Reading the interface of a minibinder against a bacterial DUF4065 protein

The starting design is a 63-residue minibinder of three helices, modelled against a bacterial DUF4065 domain-containing protein and resting on it mainly through its third helix. Structures and effects on binding alike are computed judgments from a predicted interface, not measurements.

Target: MKALYVAKYILAKCTNDGHPISNLQLQKILYYIQYEFLTKYDEPLFEDDFEAWKFGPVIPSIYYKYCAGGSLKIISNDNADEDFNDLYLNQKYVIDEIVEKQRIKYPWNLVNEVHKKNKAWDKVFSQGAGSGKIIQQKDIKENGF

Starting design: MSEEVKETFEEAEPIVREMFSSDDPIHQQYADQYDAAGDNDNARQAVIYNYAFFVEAEEKARR

In silico complex, binder last:
């Protein structure tokens, strides 16, 4: 499915839970989710690719959609329980667990975790030489964390 | 390693100056959040990281 659909679910959940999140948190949470589906279910949840940016893996189209308005906390008007029927119940349980664990972390903790030396982001970013290059799904699965 | 995170943290003063000196309303929203954090170091650091991330995104959009 599209990463934007998953992103809208995450934002709806966080707003509905009274814990809205920033764009940086959203990007890192999407990376954790994709890693979990690649490793646990041997398939991606969404088709969109991550790029290696200075502050970690990013899906640019999603970042630019939510960067207007100052990018503080992103508020959703959607209903996480009713508006996301293309996600199976077991997929929502996996997503919810990751979101609840990761959204309470400080931004520097999220960035530090994806920046681990010799992991997928680090190898692609290559101290800046690989900035903007795609982090392949196989690399996320084998070496994402 | 977390070297890039550490470097961003250690370079906080130029980032804070850019935040407050910009005429762009979006940049000023970050400046307002930085001021609102007061003496809360963790809240101030969170604003700096979110702002630095936003600046990176602006630069990539212009390329």
């Amino acid at each position: 499915m599209k990463a934007l659909y998953v992103a809208k679910y995450i934002l709806a959940k966080c707003t509905n839970d009274g814990h809205p999140i920033s764009n940086l948190q959203l990007q890192k949470i999407l990376y954790y989710i994709q890693y979990e589906f690649l490793t646990k279910y041997d398939e991606p949840l969404f088709e969109d690719d991550f790029e290696a940016w200075k502050f970690g893996p990013v899906i640019p189209s999603i970042y630019y959609k939510y960067c207007a308005g100052g990018s503080l906390k992103i508020i959703s008007n959607d209903n996480a329980d009713e508006d996301f029927n293309d996600l199976y119940l077991n997929q929502k349980y996996v997503i919810d667990e990751i979101v609840e664990k990761q959204r309470i972390k400080y931004p520097w903790n999220l960035v530090n975790e994806v920046h681990k030396k010799n992991k997928a982001w680090d190898k692609v970013f290559s101290q800046g030489a690989g900035s903007g290059k795609i982090i392949q799904q196989k690399d996320i699965k084998e070496n994402g964390f | 390693m977390s070297e890039e995170v550490k470097e961003t943290f250690e370079e906080a003063e130029p980032i804070v100056r850019e935040m407050f000196s910009s005429d762009d309303p979006i940049h000023q929203q970050y400046a307002d959040q930085y001021d609102a954090a007061g003496d809360n170091d963790n809240a101030r650091q969170a604003v700096i990281y979110n702002y630095a991330f936003f600046v990176e995104a602006e630069e990539k959009a212009r390329r």

Along that helix, binder Tyr49 lies against the target's Phe55, Pro107, Trp108 and Val111, while binder Phe53 sits among target residues including Leu24, Val58 and Tyr63. Each mutant is built from, and compared with, the best design so far, called the template. Changes are always in the binder, and the residues they touch belong to the target.

What follows from changing phenylalanine 54, which grazes target Tyr63 and Cys67, to leucine? Predicted affinity holds steady, and the template stays. Leucine brushes the same residues just as lightly, so the ring probably contributes little.

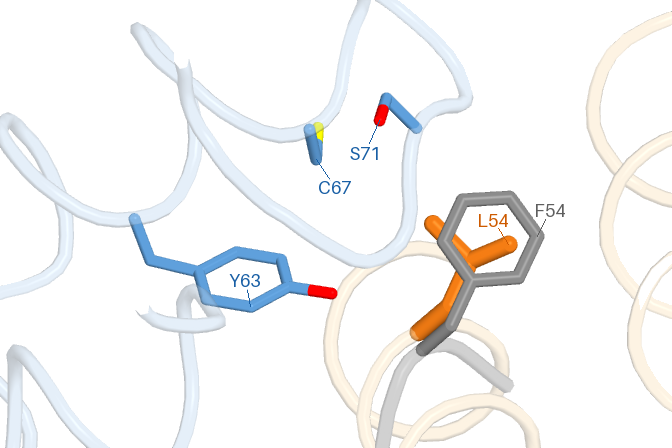
Phenylalanine 54 to leucine near target Tyr63 and Cys67, with the old side chain gray, the new one orange and target residues blue. Throughout, dashed lines are the polar contacts of just the one model drawn; some don't hold up in repeat predictions, and the text doesn't count them.

Alanine 57 rests on target Trp53 and Tyr63, and its backbone hydrogen-bonds to Tyr64. How does alanine 57 to glycine fare? Predicted affinity rises sharply, and this mutant becomes the template. The backbone now bonds to both Tyr63 and Tyr64, while binder Phe53 gains a backbone bond to Tyr63 and contact with Asn23. Losing the methyl group probably lets the helix settle closer.

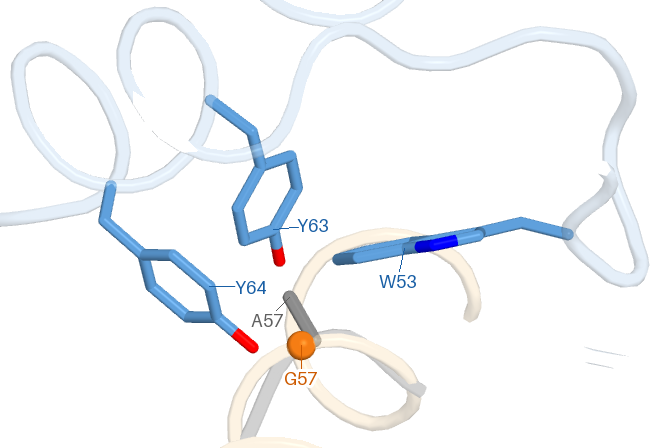
Alanine 57 to glycine beside target Trp53, Tyr63 and Tyr64.

What about serine 2 to histidine, glycine 57 to serine and alanine 61 to methionine together? Ser2 has no steady partner, Gly57 bonds to target Tyr63 and Tyr64, and Ala61 leans on Tyr64. The mutant scores far below the template, with no reliable binding position predicted. Crowding at 57 is plausible, but no single change can be blamed.

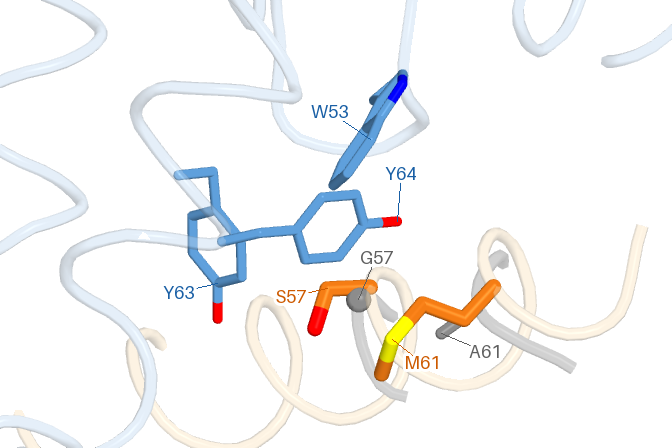
Glycine 57 to serine and alanine 61 to methionine near target Trp53, Tyr63 and Tyr64.

What does tyrosine 49 to alanine do, where the ring spans target Phe55, Pro107, Trp108 and Val111? It is predicted to be strongly deleterious. Alanine reaches only Trp108, and binder Phe53 loses contact with Phe55. A methyl group apparently cannot cover this broad hydrophobic patch.

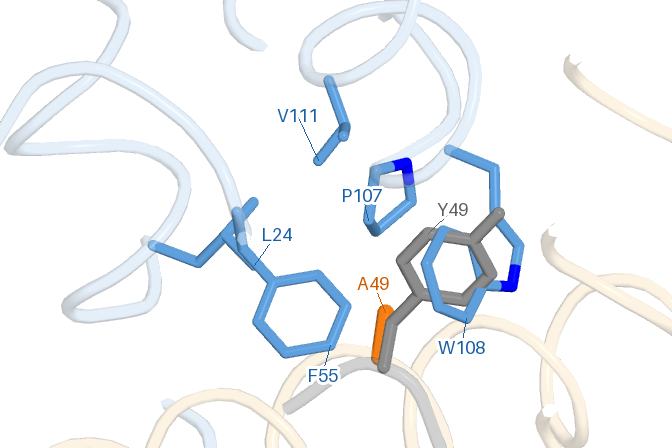
Tyrosine 49 to alanine among target Phe55, Pro107, Trp108 and Val111.

Glutamine 29 skims target Gly69 and Gly70. What is the effect of glutamine 29 to alanine? It is predicted to be neutral and is not adopted. Alanine nestles against Gly70 while binder Tyr30 loses that contact, and the shifts along this loop may simply cancel.

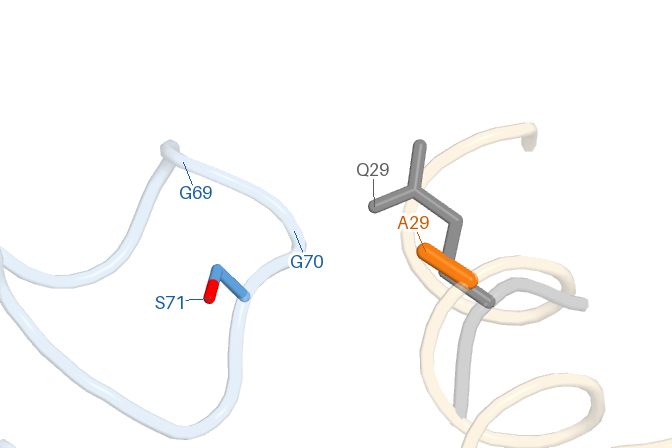
Glutamine 29 to alanine by target Gly69, Gly70 and Ser71.

Phenylalanine 53 occupies a pocket of target Asn23, Leu24, Gln27, Phe55, Val58 and Tyr63. How does phenylalanine 53 to tyrosine compare? Predicted affinity falls steeply. Tyrosine keeps most of these contacts but loses Gln27, and it forms no new hydrogen bond to the target. The pocket probably accommodates the hydroxyl poorly.

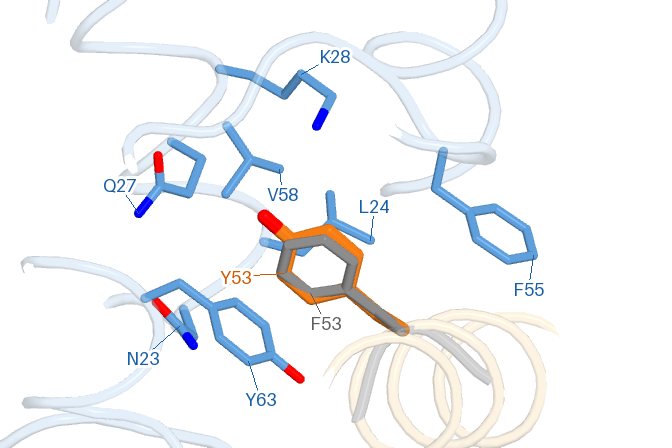
Phenylalanine 53 to tyrosine among target Leu24, Gln27, Phe55, Val58 and Tyr63.

What comes of combining asparagine 50 to valine, alanine 52 to serine and alanine 61 to serine? Asn50 hydrogen-bonds to target Ser22, and the alanines touch Phe55 and Tyr64 respectively. The combination is expected to hurt. Valine trades the Ser22 bond for contact with Leu72, while the serines keep their partners. Either the lost bond or the hydroxyls beside aromatic rings could be responsible.

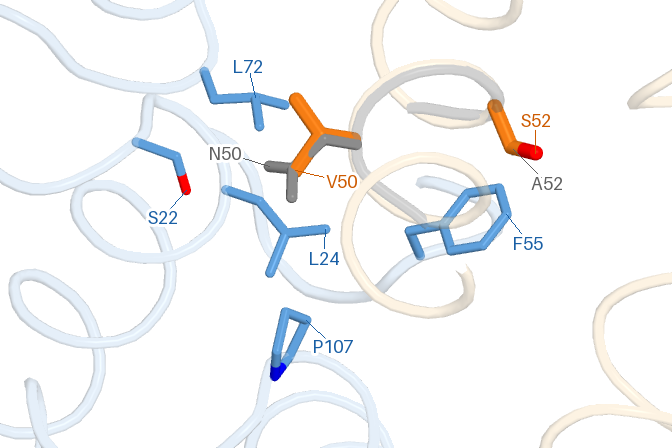
Asparagine 50 to valine and alanine 52 to serine near target Ser22, Phe55 and Leu72.

Phenylalanine 9 touches target Phe55, asparagine 42 lies on Tyr106 and Trp108 and bonds to the former, and glutamate 56 meets Trp53 and Lys54. What if all three become tyrosine? The mutant underperforms badly in silico. Tyr56 adds contact with Phe55 and a bond to Ser131, but Tyr42 lacks the Tyr106 bond, and binder Tyr9 and Tyr49 both lose Phe55. Those losses may outweigh the gains.

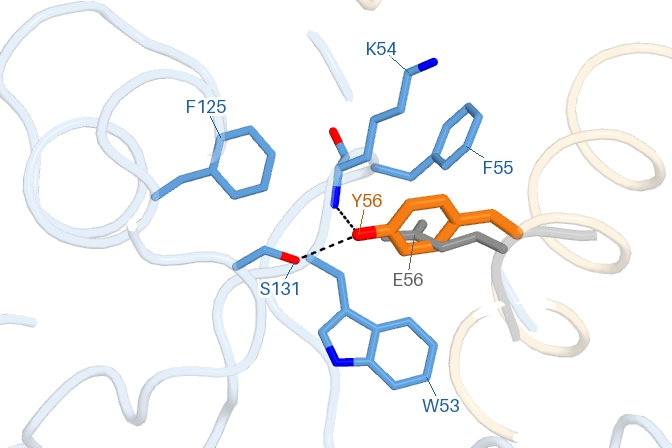
Glutamate 56 to tyrosine near target Trp53, Lys54, Phe55 and Ser131.

How do glutamate 4 to aspartate, tyrosine 30 to phenylalanine and phenylalanine 53 to methionine fare together? Glu4 has no steady contact, Tyr30 touches target Gly70, and Phe53 fills its pocket. Predicted affinity drops a long way. Asp4 grazes Asn112 and Phe30 adds Ser71, but Met53 misses Asn23, Phe55 and Val58. An underfilled pocket is the likeliest cause, though it is not tested alone.

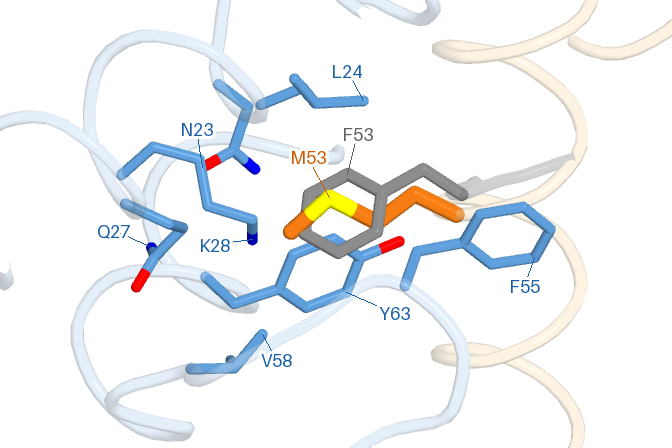
Phenylalanine 53 to methionine among target Leu24, Gln27, Phe55, Val58 and Tyr63.

In the template, the backbone of phenylalanine 54 bonds to target Tyr63. What does phenylalanine 54 to histidine bring? The mutant scores level with the template, which stays. Histidine keeps that bond and adds one to the backbone of Cys67, perhaps too exposed to repay the water it displaces.

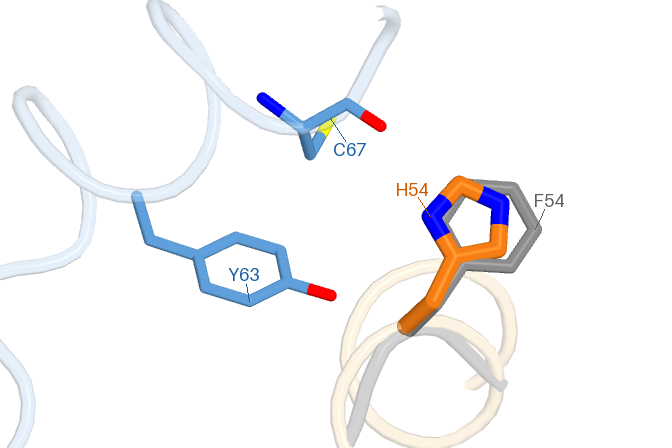
Phenylalanine 54 to histidine beside target Tyr63 and Cys67.

Valine 5 lightly touches target Trp108 and Asn112, while glutamate 56 lies along Trp53 and Lys54. What happens with valine 5 to alanine plus glutamate 56 to histidine? Predicted affinity falls. Ala5 has no steady contact, and His56 reaches Phe55 as binder Tyr49 loses it. Binder Phe53 and Gly57 also lose their backbone bonds to Tyr63, suggesting that the pair unseats the helix.

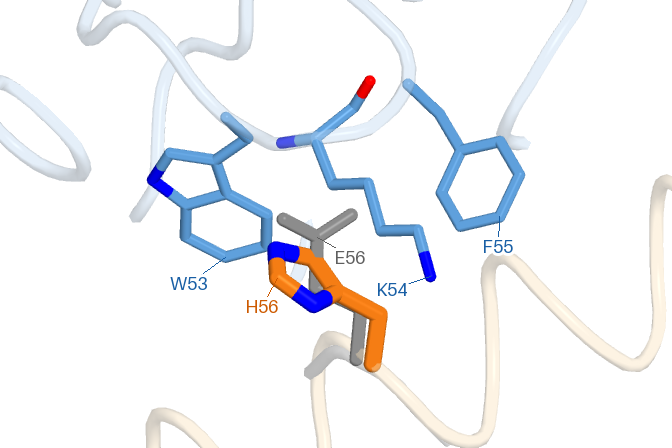
Glutamate 56 to histidine near target Trp53, Lys54 and Phe55.

What is the result of glycine 57 to phenylalanine, where the backbone bonds to target Tyr63 and Tyr64? The change is expected to hurt severely, and the binder can no longer be placed with confidence. If even alanine crowds this spot, a ring presumably has no room.

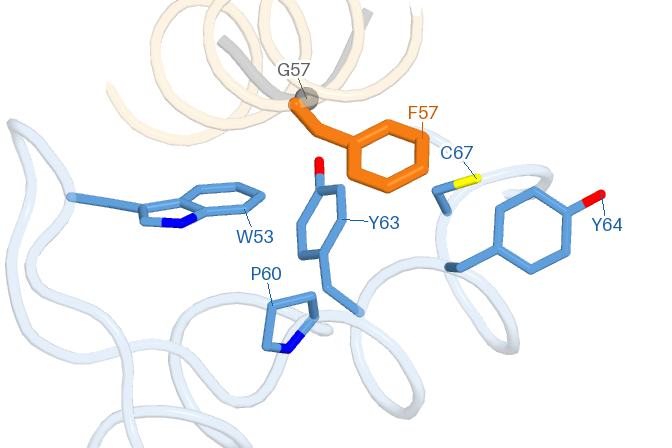
Glycine 57 to phenylalanine near target Trp53, Tyr63 and Tyr64.

Alanine 52 touches target Phe55, next to phenylalanine 53 in its pocket. How does alanine 52 to glycine fare with phenylalanine 53 to asparagine? The pair scores far below the template and yields no dependable model of the complex. A small polar group probably suits the pocket badly, and glycine may also loosen the helix.

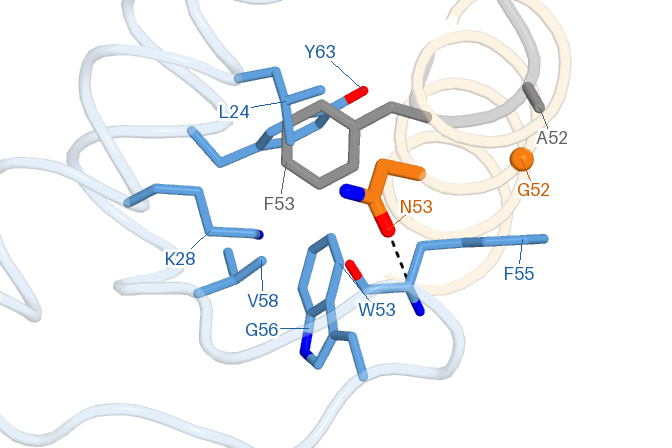
Alanine 52 to glycine and phenylalanine 53 to asparagine near target Leu24, Phe55, Val58 and Tyr63.

What about glutamine 29 to alanine, at the edge of target Gly69 and Gly70, with tyrosine 49 to phenylalanine, on Phe55, Pro107, Trp108 and Val111? This mutant outperforms the template by a wide margin in silico and replaces it. Ala29 meets Gly70, and Phe49 keeps all but Val111. Binder Ser2 now engages Asn112 and His115, and binder Glu4 reaches Lys54. Since Ala29 alone is neutral, the gain probably comes from Phe49, alone or in partnership, sparing the hydrophobic patch a buried hydroxyl.

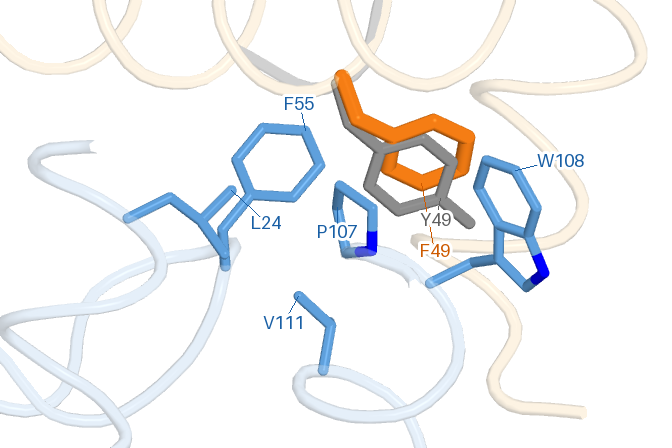
Tyrosine 49 to phenylalanine among target Phe55, Pro107, Trp108 and Val111.

Phenylalanine 49 now covers target Phe55, Pro107 and Trp108. What follows from phenylalanine 49 to arginine? It is predicted to be highly deleterious, leaving the binder's position uncertain. Arginine can stack on aromatic rings, but burying its charge here probably costs too much.

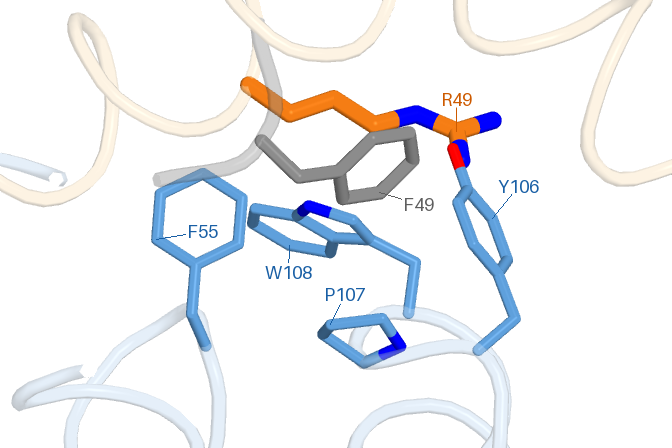
Phenylalanine 49 to arginine near target Phe55, Pro107 and Trp108.

What do alanine 46 to valine, phenylalanine 54 to histidine and lysine 60 to leucine do together? Ala46 touches target Pro107, Phe54 meets Tyr63 and Cys67, and Lys60 lies on Trp53 and bonds to Ser131. The set is predicted to be beneficial and becomes the template. Val46 extends to Tyr106 and Trp108, His54 bonds to the Cys67 backbone, and Leu60 keeps Trp53 while giving up Ser131. His54 is neutral on the earlier template, so hydrophobic packing at 46 or 60 is the likelier source.

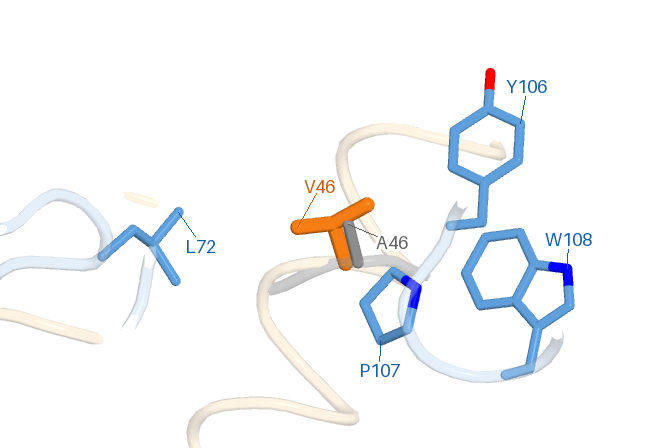
Alanine 46 to valine beside target Tyr106, Pro107 and Trp108.

Isoleucine 26 rests on target Ala68. How does isoleucine 26 to valine compare? Predicted affinity is essentially unchanged, and isoleucine stays. Valine only brushes Cys67, Ala68 and Gly70, suggesting that this rim contact matters little.

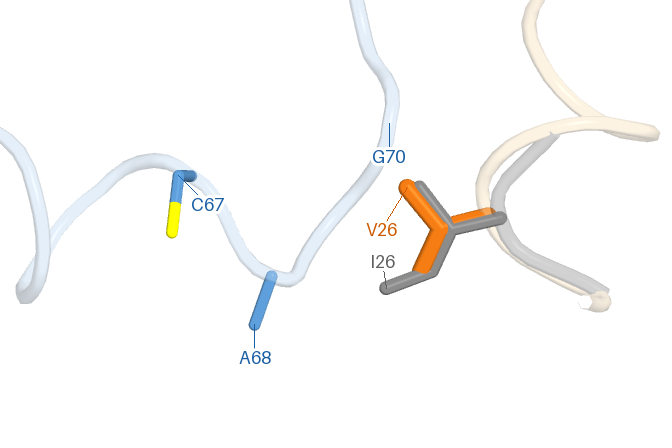
Isoleucine 26 to valine near target Cys67, Ala68 and Gly70.

The best design carries Ala29, Val46, Phe49, His54, Gly57 and Leu60. It scores far above the start, with a confidently predicted interface.

Final design: MSEEVKETFEEAEPIVREMFSSDDPIHQAYADQYDAAGDNDNARQVVIFNYAFHVEGEELARR

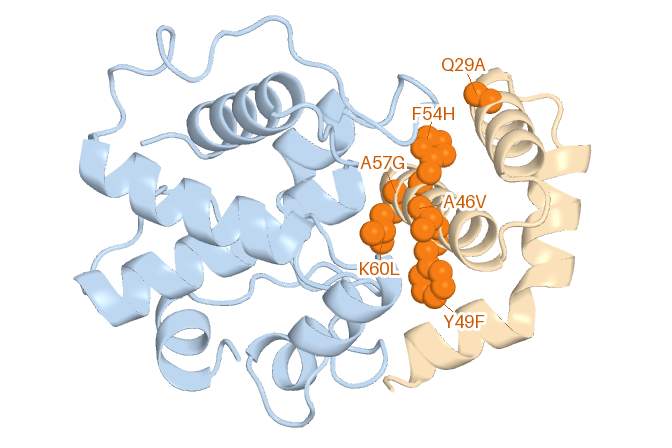
The final complex, with the target pale blue, the binder pale orange and side chains that differ from the start as orange spheres.

For this target, the predictions favor a closely seated third helix with two phenylalanines. Binder Phe49 covers the target's Phe55, Pro107 and Trp108, and binder Phe53 fills the pocket around Leu24, Val58 and Tyr63. Glycine at binder position 57 lets the backbone meet target Tyr63 and Tyr64. With less certainty, the predictions favor modest hydrophobic side chains at binder 46 and 60 and keeping binder Asn42, Asn50 and Glu56 for their hydrogen bonds. Binder positions 26, 29 and 54 tolerate the changes tried. The predictions argue against hydroxyls on either anchoring ring, small or charged replacements for those rings, and any side chain at 57.